# Side-chain changes in a minibinder for a Mesorhizobium HD domain-containing protein

Our target was an HD domain-containing protein from Mesorhizobium.

Target sequence: MSIFYRAAKIAEQAHASQHDKTGGPYIDHCRRVVDAVETIDQKVVAYLHDVLEKSEGWSRAKLEEAGFGPTIAAAVDAMTRREGEDYFAFVRRAASNPLALPVKRADLADNIWQSKQIGASTAKYEEALRILDDEFTK

Starting binder: MKVPLQIHVQLIDRSGRKRSEFVPVEVEAADEEQKKRIEEIYDNSFVKATELPDGTWELELRIRGREPRRKRSRDPRDTRTLAEFFQELLAQ

Folding the sequences together gives this model.
Amino acid sequence: MSIFYRAAKIAEQAHASQHDKTGGPYIDHCRRVVDAVETIDQKVVAYLHDVLEKSEGWSRAKLEEAGFGPTIAAAVDAMTRREGEDYFAFVRRAASNPLALPVKRADLADNIWQSKQIGASTAKYEEALRILDDEFTK
Amino acid sequence: MKVPLQIHVQLIDRSGRKRSEFVPVEVEAADEEQKKRIEEIYDNSFVKATELPDGTWELELRIRGREPRRKRSRDPRDTRTLAEFFQELLAQ
């Protein structure tokens, strides 16, 4: 199985009953992030970026056991907010991982798009993008 | 022997809109060694399919750590063209 197909199937299963802000399937959010990034490794991280947060069956170690390797697993972990972590501290931590950075940027952009669809505030996500653009390499 | 693949194809139309899908393709392998080589390339690649102004598509096999390979087709899901990427790489 390709690394893409494995990542896509894991994400589909992990998010099977979940929806994004627009009410659409959560996996479609993941696919939009995948399409917004360029490299193979970035696209794999994009598929998996919320699996550790939104699924009880997955861990960093399990991602490595599934054959994604330590670099991809570390980037997915960097994309996963910790219990009690300040949101902007989390944003900076994710951005500090070079593989996660472009994925986090794409994720924020998709969250802005989603929020606009339902008339919700985009202010938090726009501030996060300013942090990435001002403090981290593109 | 036949090696079944689900090739990740990112389609980019003339307006720049993107979507991805998996295209089922079978690739012939003469033996287990060729099968393993197909699976290694497959595990490290995806296809970027860009629509051209004349309505045909440029298909680009992007491979981790290697130069991309390019083909042209009238159909971005052309299973013969997709299989040919792998057949040509086996010849190297």

Every structure and every effect on binding that follows was a computational prediction, with nothing measured.

## H8F, Y42D and D43Q

We begin with H8F, Y42D and D43Q, which together raised predicted binding over the starting design. On the binder's first strand, Phe8 lay against the target's Phe4 and Tyr47, as histidine had, but offered those rings a less polar partner. In the first helix, Asp42 gave up tyrosine's packing against target Met1 and Ser2. Gln43 kept the hydrogen bond to the target's Ile3 backbone and added packing against Ser2 and Ile3. No one change could take the credit, and all three entered the baseline.

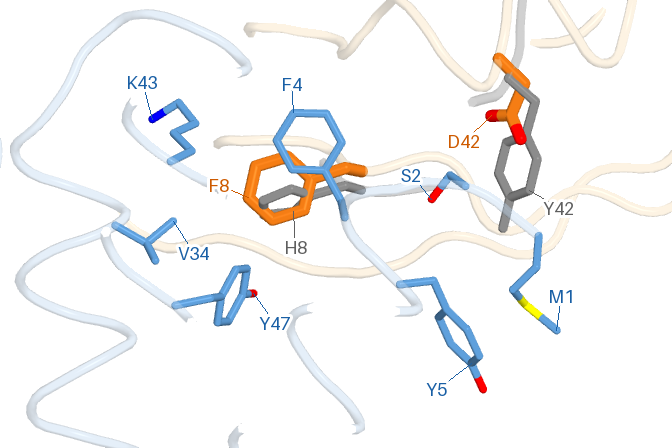
H8F and Y42D near target Met1, Ser2, Phe4 and Tyr47, with old side chains gray, new ones orange and target residues blue. Each close-up shows one of several predicted models, with close polar atoms joined by dashes; some don't hold up in repeat predictions, and the text doesn't count them.

## K18W

Next came K18W, and predicted affinity fell sharply. Lys18, on the binder's second strand, had rested against target Asp35. With tryptophan there, the binder could not be placed reliably. A bulky, uncharged ring probably suited this acidic patch less than a flexible, positive chain. We kept lysine.

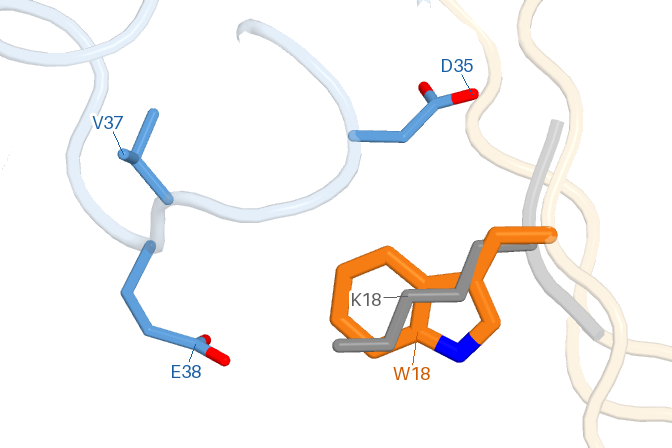
K18W beside target Asp35, Val37 and Glu38.

## N44R

Introduced into the binder's first helix, N44R gave a far weaker predicted affinity. Asparagine had only grazed target Ile40, and arginine did the same, so the contacts did not explain the drop. Asn44 stayed.

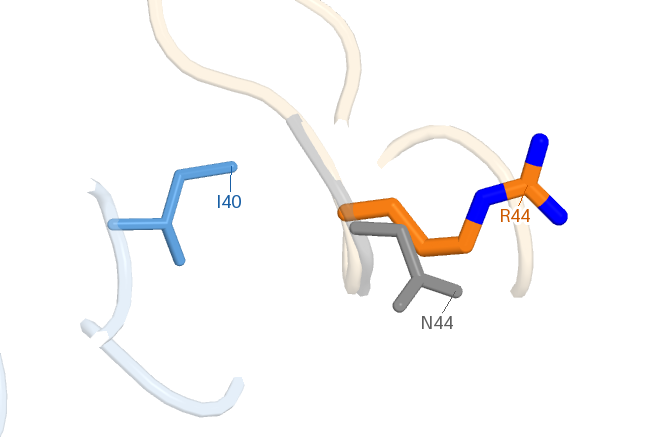
N44R near target Ile40.

## S20G

Computed against the baseline, S20G was positive for binding. Ser20, on the second strand, had hydrogen-bonded to target Asp35, and glycine now did so through its backbone. Removing the side chain may have let the strand settle closer.

Notice that other contacts shifted too. The binder's Phe22 picked up target Tyr47 as Phe8 let it go, while binder Phe46 left target Phe4 and binder Arg64 stopped packing against target Ile40. We carried Gly20 forward.

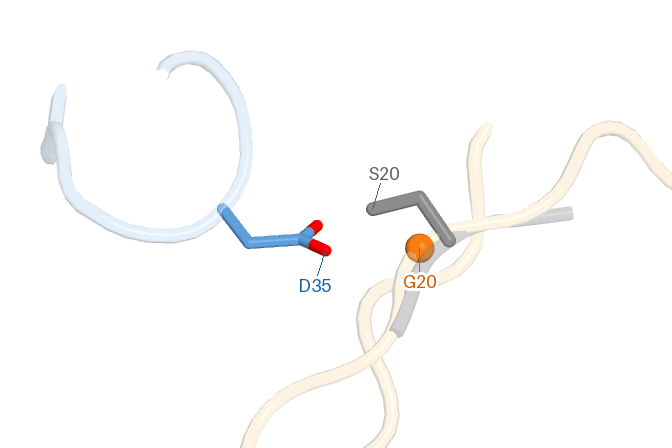
S20G beside target Asp35.

## S45I and F46W

We then paired S45I with F46W on the third strand, and predicted affinity improved. Ile45 merely brushed the target's Phe4 and Ile40, much as serine had brushed Ile40. Phe46 had leaned on target Lys43, whereas Trp46 spread across Glu38, Ile40 and Lys43 and hydrogen-bonded to the Glu38 backbone. Tryptophan offers both a broad face and a ring NH donor, making it the likelier contributor, although this pair could not settle that.

Elsewhere, binder Gln10 gained a hydrogen bond to the target's Asp35 side chain, and binder Gln43 favored packing against target Ser2 over Ile3. Both changes joined the baseline.

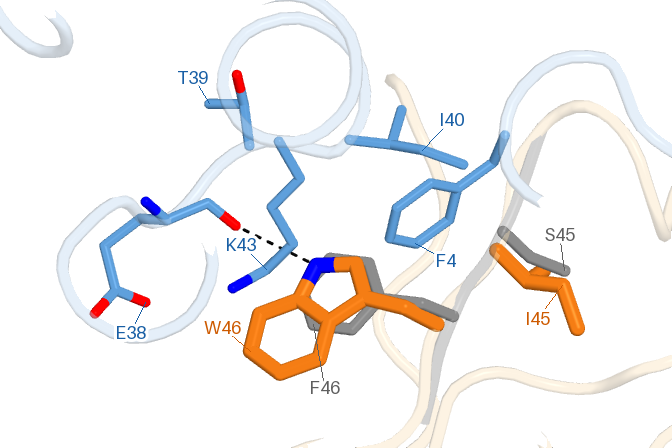
F46W and S45I with target Phe4, Glu38, Ile40 and Lys43.

## F22V

With F22V, the binder's predicted affinity was severely compromised. Phe22, on the second strand, had nestled among the target's Phe4, Tyr5, Ala8 and Tyr47, and the valine variant yielded no dependable complex. A short, branched side chain presumably could not span that largely aromatic patch. We retained phenylalanine.

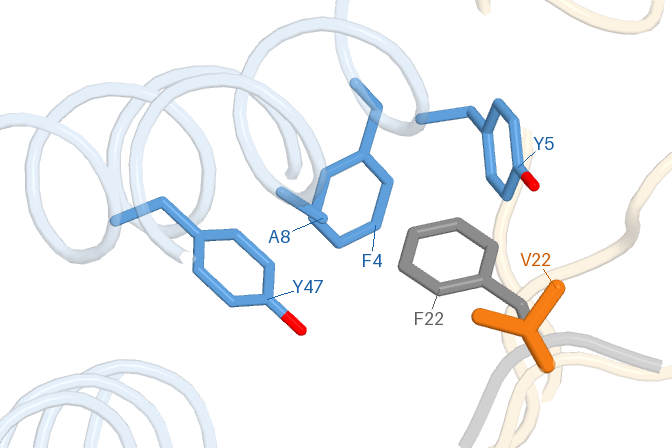
F22V, overlaid on the earlier design's pose, with target Phe4, Tyr5, Ala8 and Tyr47.

## F22M, Q43M and K48P

The computed outcome for F22M, Q43M and K48P was strongly negative for binding, and the binder's position became uncertain. These changes removed Phe22's ring, replaced the Gln43 that bonded to the target's Ile3 backbone, and eliminated Lys48's salt bridge with target Glu38. Proline could also have disturbed the third strand. Any of these might have been responsible, and none was kept.

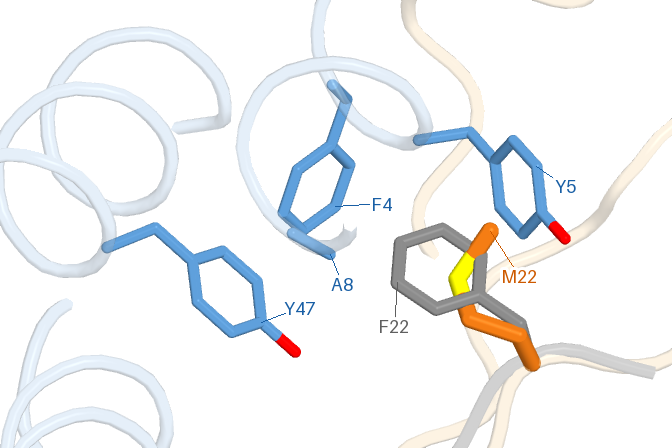
F22M, superimposed on the earlier design's pose, with target Phe4, Tyr5, Ala8 and Tyr47.

## W46L

We turned to W46L, and predicted affinity worsened. Leucine still contacted the target's Ile40 and Lys43 and even reached Phe4, but it lost both the packing and the backbone hydrogen bond at Glu38. This single change suggested that nonpolar contact alone could not replace tryptophan's reach and donor. Trp46 remained.

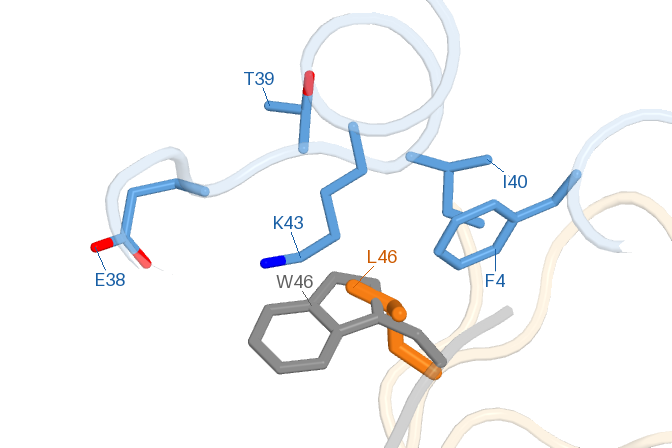
W46L among target Phe4, Glu38, Ile40 and Lys43.

## P4W, F8K and R62H

Introduced together, P4W, F8K and R62H greatly reduced predicted affinity and left no credible binding arrangement. The binder's Pro4 and Arg62 had only skimmed target Met1 and Glu38, respectively, but Phe8 by now sat against target Phe4, Val34 and Lys43. Putting a positive charge into that partly nonpolar site, beside another lysine, was a plausible cause, though untested alone. The baseline stood.

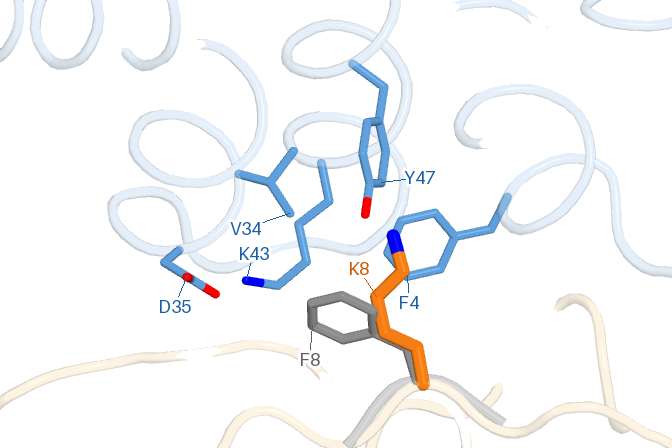
F8K, laid onto the earlier design's pose, near target Phe4, Val34 and Lys43.

## L5F, K18R and I45F

Against the baseline, L5F, K18R and I45F were computed to be negative for binding. Arg18 looked attractive: it stayed against target Asp35, bonded to that residue's backbone and formed a salt bridge with Glu38. Yet binder Gln10 lost its bond to the Asp35 side chain, and binder Trp46 lost its bond to the Glu38 backbone.

Phe5 lost leucine's faint touch on target Met1, and Phe45 only grazed target Ile40. Perhaps the new contacts displaced more useful ones, but we could not separate the changes and adopted none.

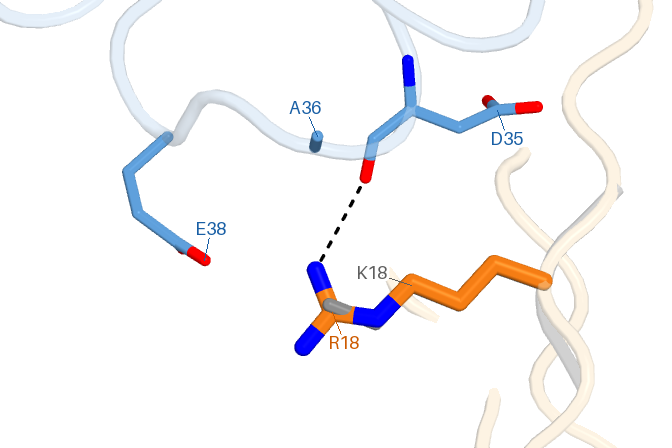
K18R beside target Asp35, Ala36 and Glu38.

## F8I and W46N

We followed with F8I and W46N, and predicted affinity dropped steeply, with no trustworthy complex emerging. Isoleucine lacked the flat ring that had met target Phe4, Val34 and Lys43. Asparagine could donate a hydrogen bond, but was probably too small to cover target Glu38, Ile40 and Lys43. Either loss might have mattered, and both aromatic residues stayed.

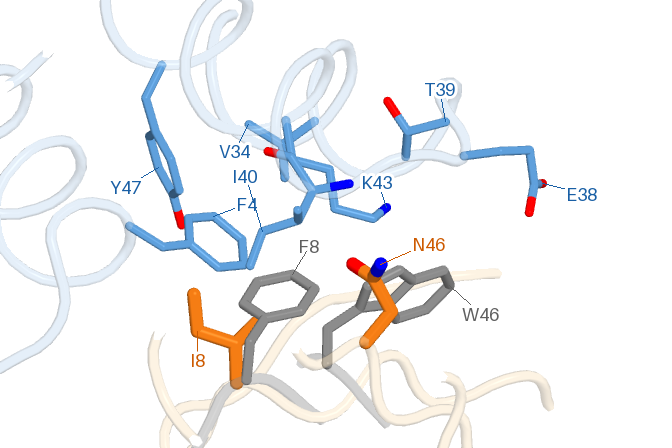
F8I and W46N, overlaid on the earlier design's pose, with target Phe4, Val34, Glu38, Ile40 and Lys43.

## R19Y and F22D

Placed in the second strand, R19Y and F22D gave a much lower predicted affinity and no well-defined docking. Arg19 had made only glancing contact with target Asp35. Asp22 was the more natural suspect, since it offered a small, charged group to the target's aromatic patch, where losing water would be costly. We discarded both.

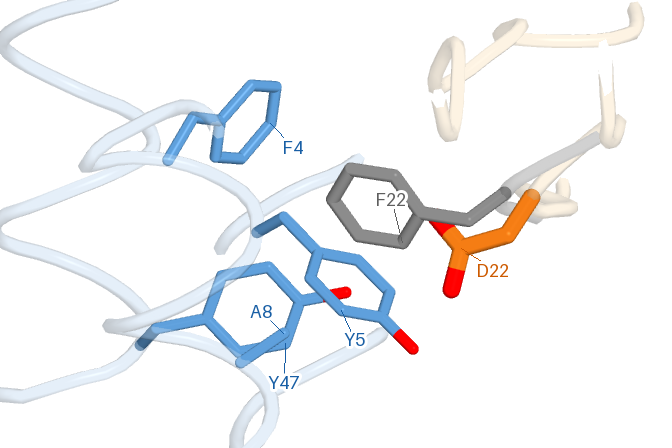
F22D, superimposed on the earlier design's pose, with target Phe4, Tyr5, Ala8 and Tyr47.

## F22L and R62K

For F22L with R62K, the computed effect on binding was heavily unfavorable. Leu22 held on to target Tyr5 but lost Phe4, Ala8 and Tyr47. Lys62, on the fourth strand, lost arginine's marginal contact with target Glu38.

Binder Gln6 and Gln43 found new hydrogen bonds to target Ser2 and Met1, respectively, and binder Trp46 reached target Phe4. Those gains apparently did not make up for the poorly covered aromatic patch, and the baseline was unchanged.

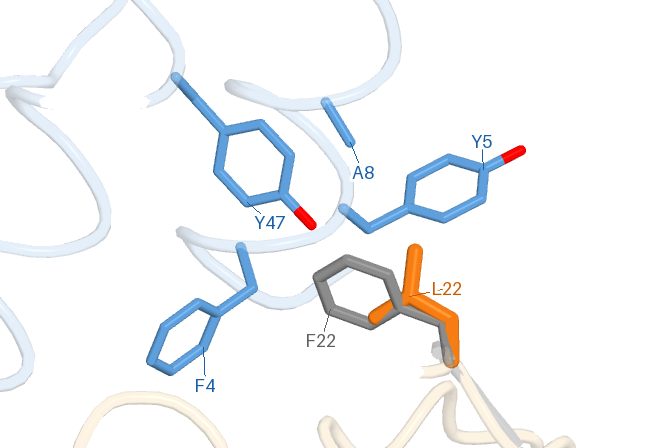
F22L with target Phe4, Tyr5, Ala8 and Tyr47.

## F8A and Q10R

We combined F8A and Q10R on the first strand, and predicted affinity declined markedly. Ala8 kept target Phe4 but no longer reached Val34 or Lys43. Arg10 preserved the bond to the target's Asp35 backbone, traded the side-chain bond for packing, and formed a salt bridge with Glu38. It also brought its positive charge close to target Lys43.

Meanwhile, binder Lys48 lost its own bridge to Glu38, and binder Phe22 lost target Tyr47. Reduced packing and charge repulsion could both have contributed, and we kept neither change.

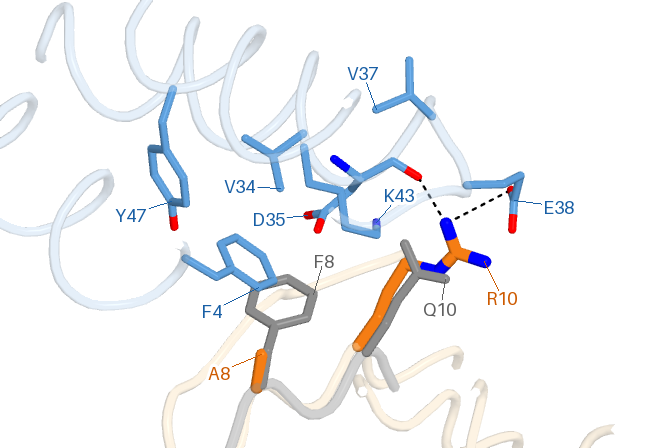
Q10R and F8A near target Phe4, Val34, Asp35, Glu38 and Lys43.

## P4M

Introduced into the first strand, P4M left predicted affinity about the same. Proline had scarcely reached target Met1, and methionine made no lasting contact, as we might expect at the fringe of an interface. Pro4 stayed in the baseline.

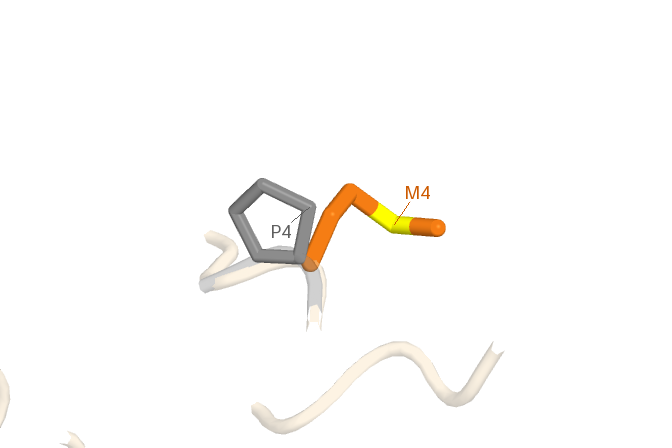
P4M, with no target residue close enough to be drawn.

## F22Y

Computed against the baseline, F22Y was strongly negative for binding, and the binder could not be positioned with confidence. Tyrosine kept the ring and added just a hydroxyl. We inferred that the site formed by target Phe4, Tyr5, Ala8 and Tyr47 lacked either room or a partner for that group. Phe22 remained.

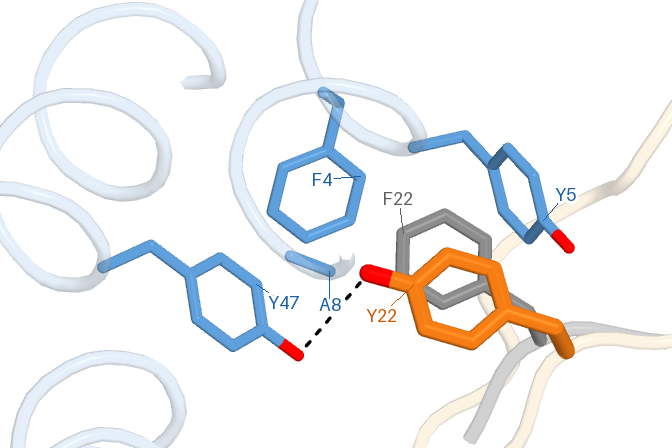
F22Y with target Phe4, Tyr5, Ala8 and Tyr47.

## The resulting design and what the target favored

The best design carried H8F, S20G, Y42D, D43Q, S45I and F46W. Its predicted binding was far better than the starting design's, and its interface was modelled with confidence.

Final binder: MKVPLQIFVQLIDRSGRKRGEFVPVEVEAADEEQKKRIEEIDQNIWVKATELPDGTWELELRIRGREPRRKRSRDPRDTRTLAEFFQELLAQ

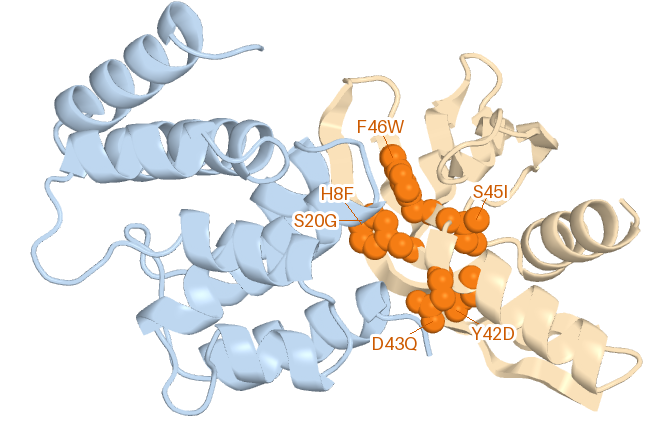
The whole final complex, with the target pale blue, the binder pale orange and side chains that differ from the start as orange spheres.

So what did this target want? The predictions favored an aromatic core: binder Phe22 against target Phe4, Tyr5, Ala8 and Tyr47, binder Phe8 against target Phe4, Val34 and Lys43, and binder Trp46 across target Glu38, Ile40 and Lys43, bonded to the Glu38 backbone. The evidence was firmest for positions 22 and 46, since position 8 never changed alone.

Around that core, they favored binder Gln10, the Gly20 backbone and a flexible Lys18 meeting target Asp35. The binder's Gln43 bonded to the target's Ile3 backbone, its Gln6 lay against target Met1 and Tyr5, and its Lys48 and Arg64 paired with target Glu38 and Asp41, respectively.

The predictions argued against shrinking the core rings, adding even a hydroxyl at binder position 22, and placing tryptophan at 18 or arginine at 44. They also gave reason for caution with extra arginines near target Glu38, whose new salt bridges came in variants that lost established contacts and had weaker predicted binding.